# Fitting a minibinder to a DUF2505 protein

The starting design is a 63-residue, three-helix minibinder lying across a largely hydrophobic surface of its target, a DUF2505 domain-containing protein from Gammaproteobacteria. All structures and binding changes here are computed predictions, not measurements.

Target sequence: MKYHDTINYPLPADSLFKFFTDPNFFVRKYEAQGATNVRIIHAEVSGSRSTITISRDVPVEVPIPSFARALVPSHITLVQTDEWDTATRKGRLAIEFKGMPVHLKCDITLRDCAGGAIEELAFDIRVSVPLLGGKLEQLIAQDLRLKFKRDMEISLNIMQG

Starting binder: MDYFEKLLKILADFLDDIDESIDMPMIVIIIKIMNYFLEPDDDEDEDVKKLREILKAIKKALQ

A model of the two together, with the target as the first chain:
Amino acid sequence: MKYHDTINYPLPADSLFKFFTDPNFFVRKYEAQGATNVRIIHAEVSGSRSTITISRDVPVEVPIPSFARALVPSHITLVQTDEWDTATRKGRLAIEFKGMPVHLKCDITLRDCAGGAIEELAFDIRVSVPLLGGKLEQLIAQDLRLKFKRDMEISLNIMQG
Amino acid sequence: MDYFEKLLKILADFLDDIDESIDMPMIVIIIKIMNYFLEPDDDEDEDVKKLREILKAIKKALQ
Repeated sequence: MKYHDTINYPLPADSLFKFFTDPNFFVRKYEAQGATNVRIIHAEVSGSRSTITISRDVPVEVPIPSFARALVPSHITLVQTDEWDTATRKGRLAIEFKGMPVHLKCDITLRDCAGGAIEELAFDIRVSVPLLGGKLEQLIAQDLRLKFKRDMEISLNIMQG
Repeated sequence: MDYFEKLLKILADFLDDIDESIDMPMIVIIIKIMNYFLEPDDDEDEDVKKLREILKAIKKALQ
């Protein structure tokens, strides 16, 4: 499933890149979102290009009957790679859901505007599950839309504090 | 009805029933449950009953 969206930031692109190329920004953001075991796997800057790969555990907090508890882990592990080219202001992210047939990719462009910057997001959500994959992709996209504002609010708090 | 057809119908009906405010961790749980039941025990009728009980508990937790 493909899904397009935009984010408006009250900071210019060059200010945003100070954070988007800093692996500690992502660590703080993921921890503020409730992730545990946040680890920097790779962080590299070469000229105008930046690559950050971070592993995190996200809690699964749903009551499950005792006979089924072995089916469901207490956490899921996400491995996210964020890439930027600050010269072209193009980026991408990819999220691997460890041990799951779920892949999320996003191509990103960042441009200045009056009052800040606009981030344009082109998501590609793939769930490789027969017959139900399309429905599961739609539910993921709905969650992304609902969590969108909160992720930006957490990011701004970190950028301003 | 074939076991796999019954499995997919039960899960599709469940997803339609809870098609509101479901988050990523819950979607991962649903996928894990599906993967478990794709390899049924010798008693497919018992596996269907277990699946329905699990989904009922999840639906209750989401209310």

Binder helix 2 supplies the middle of the interface, where Met24, Ile27, Val28 and Ile31 cover target Phe97, Met100, Leu136 and Ile140. Helix 1 rests against target Leu132 and Lys135, and the following loop passes target Leu139 and Asp143. Helix 3 follows the target loop from Pro63 to Ala68.

Each mutant is built on and compared with the baseline, the best design so far.

## 1. I27R + K32I

Is predicted binding impaired by I27R + K32I?

Result: Yes, severely. The baseline stays.

In helix 2, Ile27 touches target Leu139 and Ile140, and Lys32 touches target Pro73 and Met100. The mutant cannot be placed reliably. Burying arginine's charge could be costly, but either replacement may be responsible.

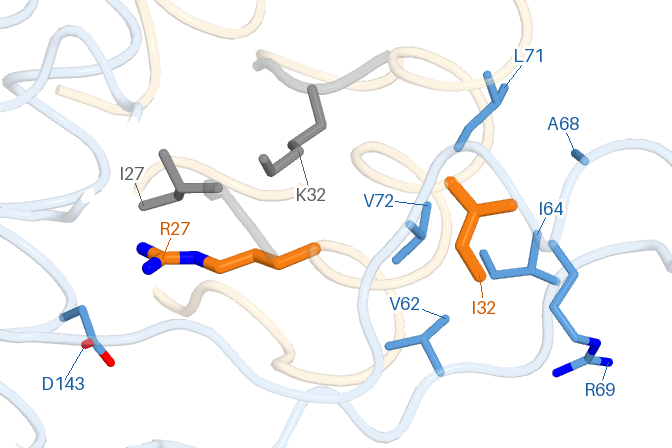
I27R + K32I overlaid on the earlier pose near target Val62, Leu71 and Asp143, with old side chains gray, new ones orange and target residues blue. The close-ups each come from a single predicted structure, whose polar contacts are dashed; only those that persist from model to model count as bonds in the text.

## 2. I22L + E53L

Does I22L + E53L improve modelled binding over the baseline?

Result: No, it is on a par, and neither replacement is kept.

In the binder's loop, Leu22 only grazes target Leu139, which isoleucine packed against. Helix 3's Leu53 meets target Phe67 as glutamate did, suggesting that this contact needs no charge.

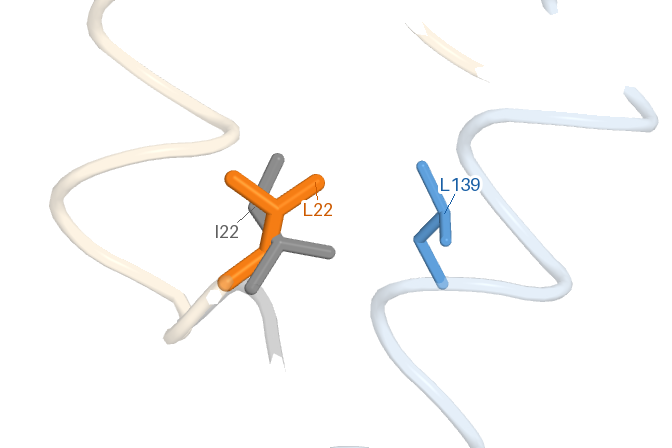
I22L beside target Leu139.

## 3. L8I + I31L

Say we introduce L8I + I31L. Gain, loss or no real change in predicted binding?

Result: No real change. The baseline stays.

Helix 1's Ile8 still meets target Leu131 and Leu132. Helix 2's Leu31 keeps target Met100 and Leu136 but loses Pro101. Both replacements preserve size and hydrophobicity, which may be why they are tolerated.

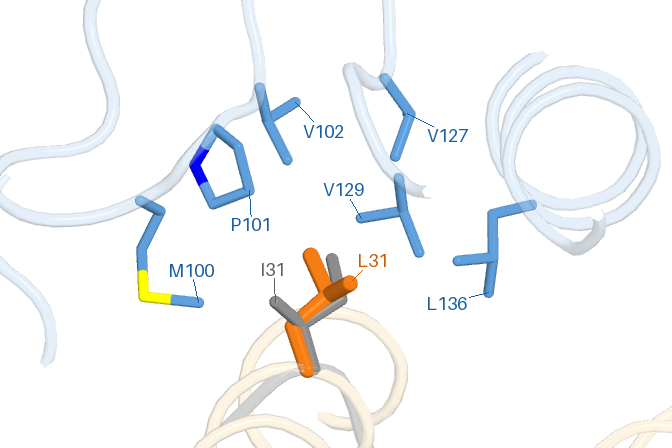
I31L among target Met100, Pro101 and Leu136.

## 4. L15Q + P25Q + V28Y

Is L15Q + P25Q + V28Y predicted to strengthen or weaken binding?

Result: To weaken it greatly, so the mutant is dropped.

Binder Leu15 lies against target Lys135 and Leu136, while binder Pro25 makes little contact. Binder Val28 fits among target Ile76, Phe97 and Met100. Tyrosine may crowd that pocket and Gln15 may be too polar, but there is no dependable pose to check.

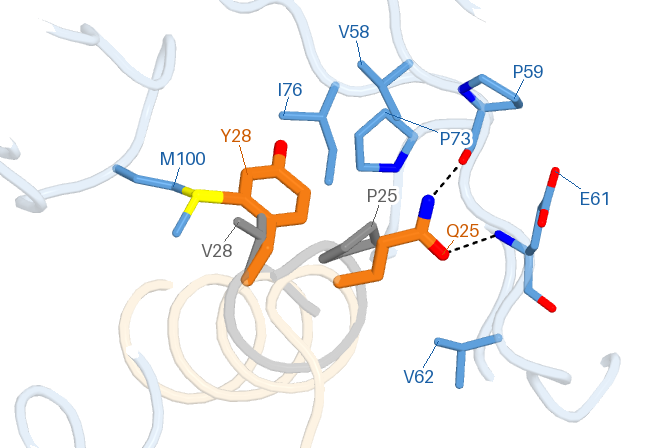
V28Y + P25Q near target Val58, Ile76 and Met100.

## 5. L15E + I22H + I31W + F37N

In the model, does L15E + I22H + I31W + F37N tighten or loosen the complex?

Result: It loosens it sharply. Nothing is kept.

The binder's placement becomes uncertain. Charge at position 15 and bulk at 31 could both disturb packing on target Leu136. The other replacements put polar groups near target Leu139 and Leu71, so no single cause stands out.

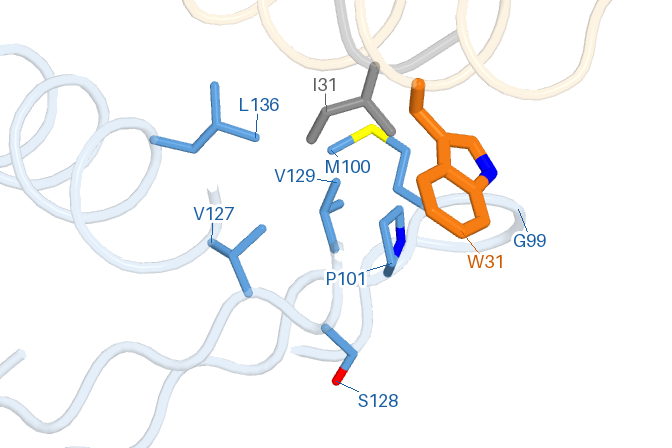
I31W near target Met100, Pro101 and Leu136.

## 6. S21H + A57T

Is predicted binding lower or higher after S21H + A57T?

Result: Higher. This becomes the baseline.

Binder loop residue Ser21 had no steady partner, whereas histidine hydrogen-bonds to target Asp143 and packs against Leu146. On helix 3, Thr57 extends alanine's contact with target Pro65 to Pro63 and Ile64. Either could help offset the lost salt bridge between binder Asp19 and target Lys135.

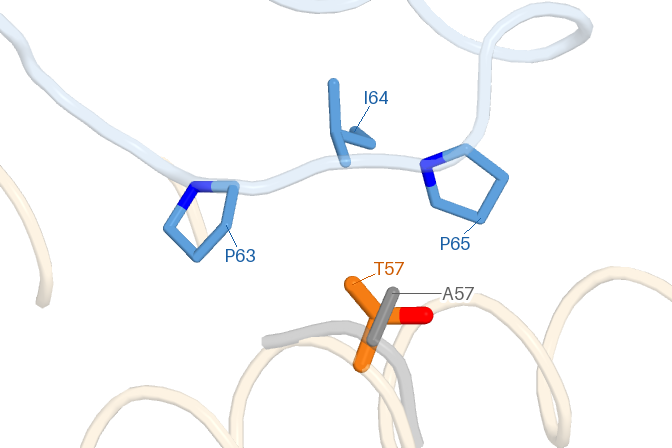
A57T beside target Pro63, Ile64 and Pro65.

## 7. L11M + H21R

Is computed binding impaired by L11M + H21R?

Result: Yes, and the baseline stands.

Binder Met11 keeps leucine's contact with target Leu132, but Arg21 loses histidine's hold on target Asp143 and Leu146. That loss is the likelier cause: a positive charge near an aspartate does not guarantee a salt bridge.

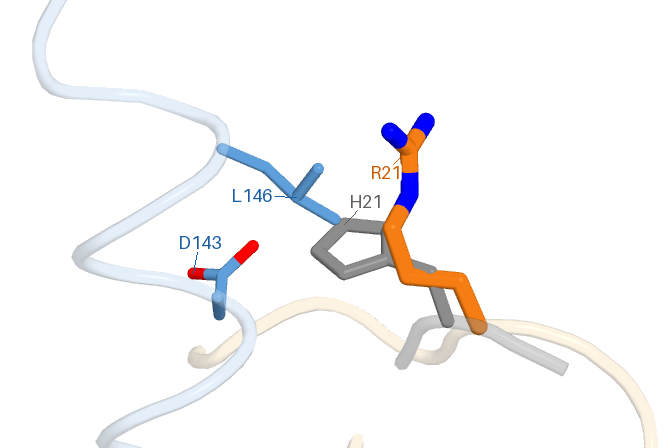
H21R near target Asp143 and Leu146.

## 8. I27M + T57Y

Compared with the baseline, does I27M + T57Y improve predicted binding?

Result: No, it declines. Both replacements are dropped.

Binder Met27 additionally reaches target Leu136, but its neighbor Val28 loses target Phe97. Binder Tyr57 gives up target Pro63. The longer side chains may shift an otherwise close fit.

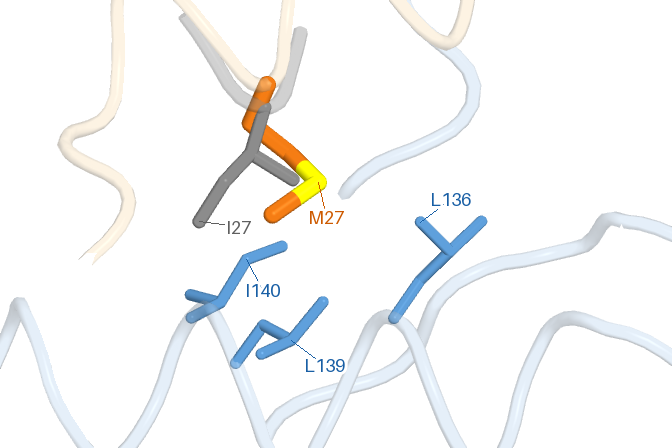
I27M beside target Leu136, Leu139 and Ile140.

## 9. L15T + Y36W

Suppose we make L15T + Y36W. Gain, loss or no real change in modelled binding?

Result: Loss. The baseline stays.

Binder Trp36 still meets target Leu71. The smaller, more polar Thr15 trades target Leu132, Lys135 and Leu136 for Leu139, and binder His21 loses its contacts. Leu15 may therefore help position the loop as well as helix 1.

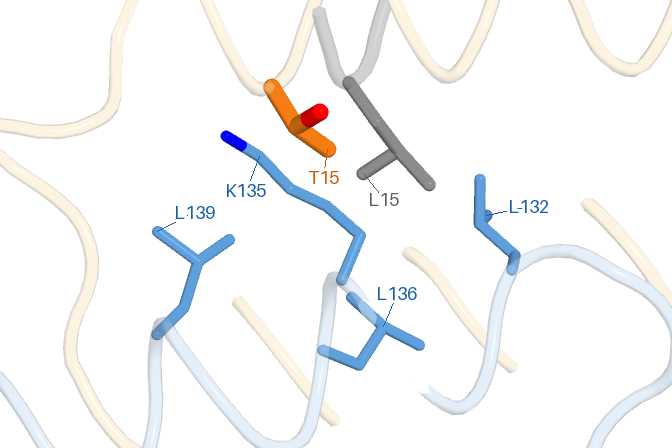
L15T among target Leu132, Lys135, Leu136 and Leu139.

## 10. D23Q + K50L + T57D

Is D23Q + K50L + T57D expected to strengthen or weaken binding?

Result: To weaken it greatly. Nothing carries forward.

In the baseline, binder Asp23 skims target Asp143 and Lys147, and binder Lys50 leans on target Phe67. No trustworthy pose emerges for the mutant. One suspect is Asp57, which puts a charge where threonine met the target's nonpolar loop.

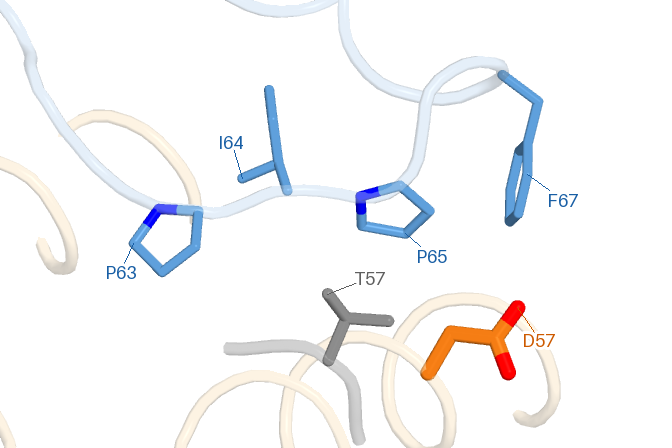
T57D near target Pro63, Ile64, Pro65 and Phe67.

## 11. I22K + E53T

Does I22K + E53T tighten or loosen the modelled complex?

Result: It loosens it substantially, so the baseline holds.

Binder Lys22 reaches target Leu139 and Thr53 retains target Phe67, but binder His21 loses its hydrogen bond and Val28 loses target Phe97. Leucines at 22 and 53 were tolerated earlier, so perhaps lysine's charge unsettles the loop.

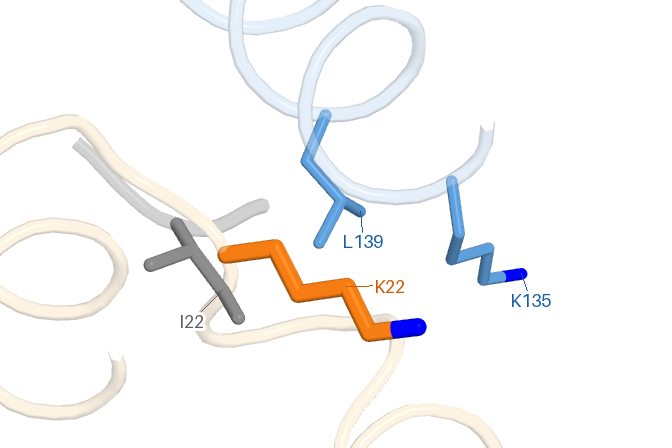
I22K near target Lys135 and Leu139.

## 12. H21Y + I22Y + M24H

Is computed binding lower or higher after H21Y + I22Y + M24H?

Result: Much lower. The mutant is discarded.

The model cannot settle on a pose. Bulky tyrosines may distort the binder's loop, and polar His24 probably suits target Phe97 and Ile140 less well than methionine does.

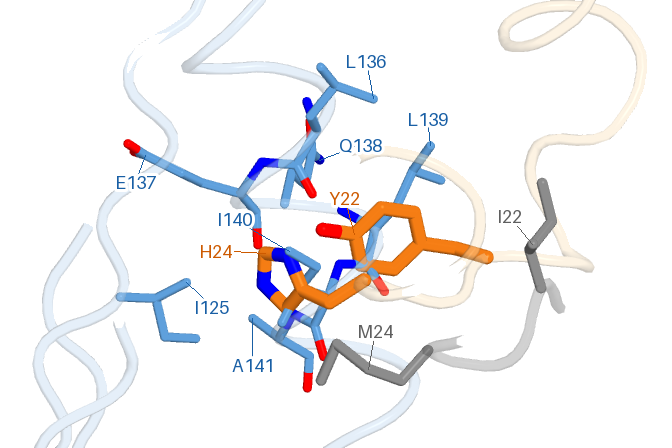
M24H + I22Y overlaid on the earlier pose near target Leu136, Leu139 and Ile140.

## 13. N35L + K49S

Is predicted binding impaired by N35L + K49S?

Result: Not at all; it is enhanced, making this the baseline.

Helix 2's Leu35 packs against target Pro101, which asparagine only brushed, and binder Ile31 regains target Met100. Better nonpolar packing is a plausible reason. Binder position 49 has no steady contact before or after, though it could act indirectly.

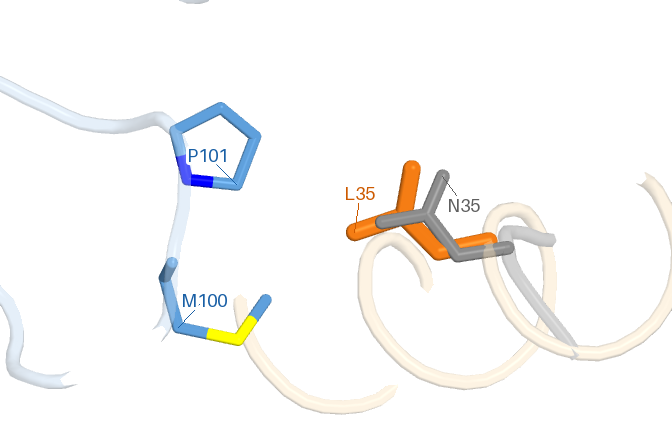
N35L beside target Met100 and Pro101.

## 14. D23T + P25E + I29V

Does D23T + P25E + I29V improve on the baseline's modelled binding?

Result: Yes, and all three replacements carry forward.

Early in helix 2, Glu25 packs against target Val58 and forms a salt bridge with Lys147, which may outweigh repulsion from nearby target Asp143. Binder Thr23 stays peripheral, while the smaller Val29 keeps target Val60, Val62 and Val72 but loses Pro73.

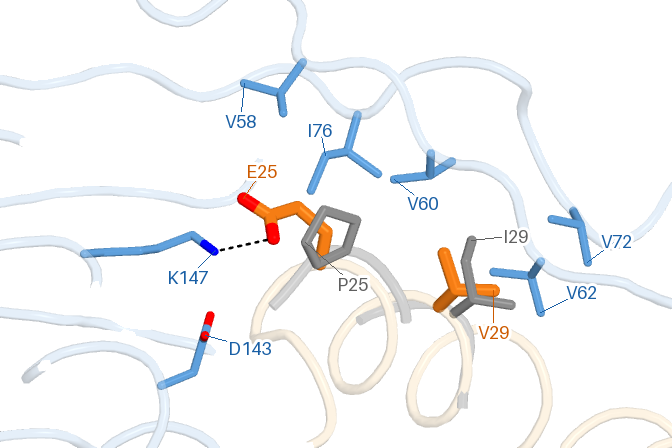
I29V + P25E near target Val58, Val62, Asp143 and Lys147.

## 15. E25Q + T57I

Say we build in E25Q + T57I. Gain, loss or no real change in predicted binding?

Result: Loss. Neither is kept.

Neutral Gln25 turns the salt bridge with target Lys147 into a hydrogen bond, typically a weaker attraction. Binder Ile57 keeps target Pro65 but loses Pro63 and Ile64. Both changes could contribute.

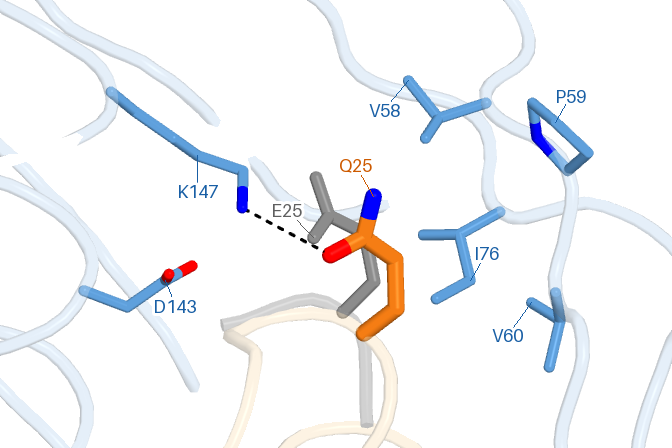
E25Q near target Val58, Asp143 and Lys147.

## 16. E25K + F37L + I58L

Is E25K + F37L + I58L predicted to strengthen or weaken binding?

Result: To weaken it greatly. The baseline stays.

Binder Lys25 hydrogen-bonds to the backbone of target Pro59, but its reversed charge removes the bridge to Lys147, again suggesting that an acid belongs here. Packing also thins: binder Leu58 scarcely reaches target Val62, and Leu37 loses a faint contact with target Leu71.

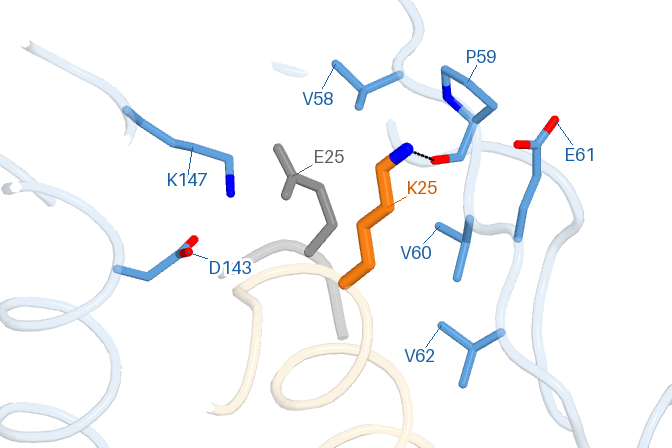
E25K near target Pro59, Asp143 and Lys147.

## 17. M24I + V28I + L35R + A61S

In the model, does M24I + V28I + L35R + A61S tighten or loosen the complex?

Result: It tightens it, and the mutant becomes the baseline.

Binder Ile24 keeps target Phe97 and Ile140 and exchanges Lys147 for Leu144. Binder Ile28, a carbon larger than valine, reaches target Val102. Binder Arg35 retains target Pro101 and hydrogen-bonds to the Gly99 backbone, while binder Ser61 stays on target Pro63. Fuller packing and the new bond may share the credit.

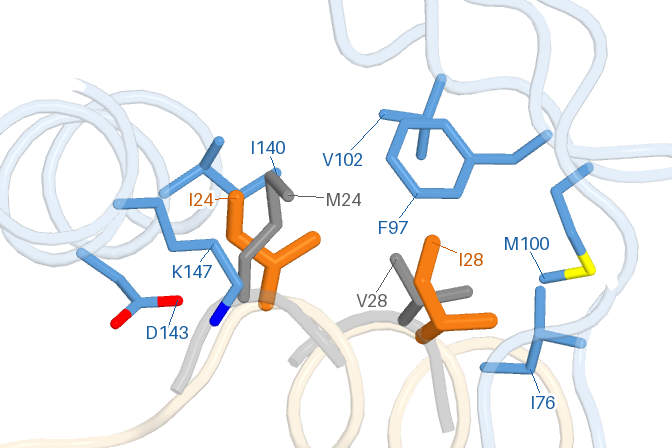
M24I + V28I among target Phe97, Met100, Val102 and Ile140.

## 18. H21K + T23Y + I24V + V29Y

Is predicted binding lower or higher after H21K + T23Y + I24V + V29Y?

Result: Far lower. The baseline stands.

The binder loses His21, gains a bulky loop residue at 23, shortens position 24 and puts tyrosine where Val29 met target Val62 and Val72. Any of these could hurt, and without a reliable pose the cause remains open.

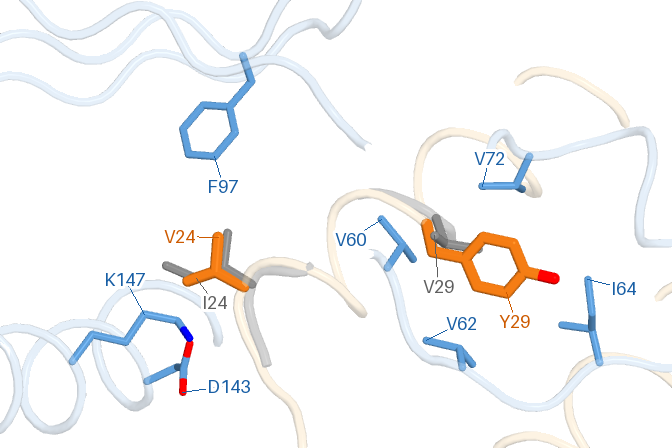
I24V + V29Y near target Val62, Val72, Phe97 and Asp143.

## The best design

Mutant 17 is the best overall, with far better predicted binding than the start and a confidently modelled interface. It carries S21H + D23T + M24I + P25E + V28I + I29V + N35R + K49S + A57T + A61S.

Final binder: MDYFEKLLKILADFLDDIDEHITIEMIIVIIKIMRYFLEPDDDEDEDVSKLREILKTIKKSLQ

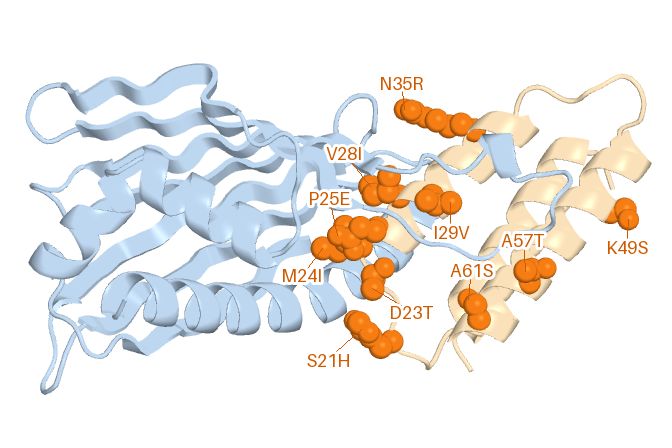
The final complex, with the target pale blue, the binder pale orange and side chains that differ from the start as orange spheres.

## What this target wants

Every mutant combines replacements, so preferences at single positions are inferences. The predictions favor an aliphatic core on binder helix 2: isoleucines at 24, 27, 28 and 31 over the target surface around Phe97, Met100 and Ile140, and a compact hydrophobe at 29. On the flanks, they favor binder Leu15 against target Leu132 and Leu136, isoleucine or leucine at 22, and a modestly sized Thr57 along target Pro63 to Pro65.

Around that core, they favor polar side chains with specific partners: binder His21 with target Asp143, binder Glu25 with target Lys147, and binder Arg35 with the target's Gly99 backbone. Leucine also serves at 35, where both side chains cover target Pro101.

The predictions argue against replacing His21, removing the negative charge at 25, or putting polar or charged residues at 15, 22 and 27. They also disfavor large aromatics at 28, 29, 31 and 57, and aspartate or isoleucine at 57. On this hydrophobic surface, a close fit appears to matter more than added bulk.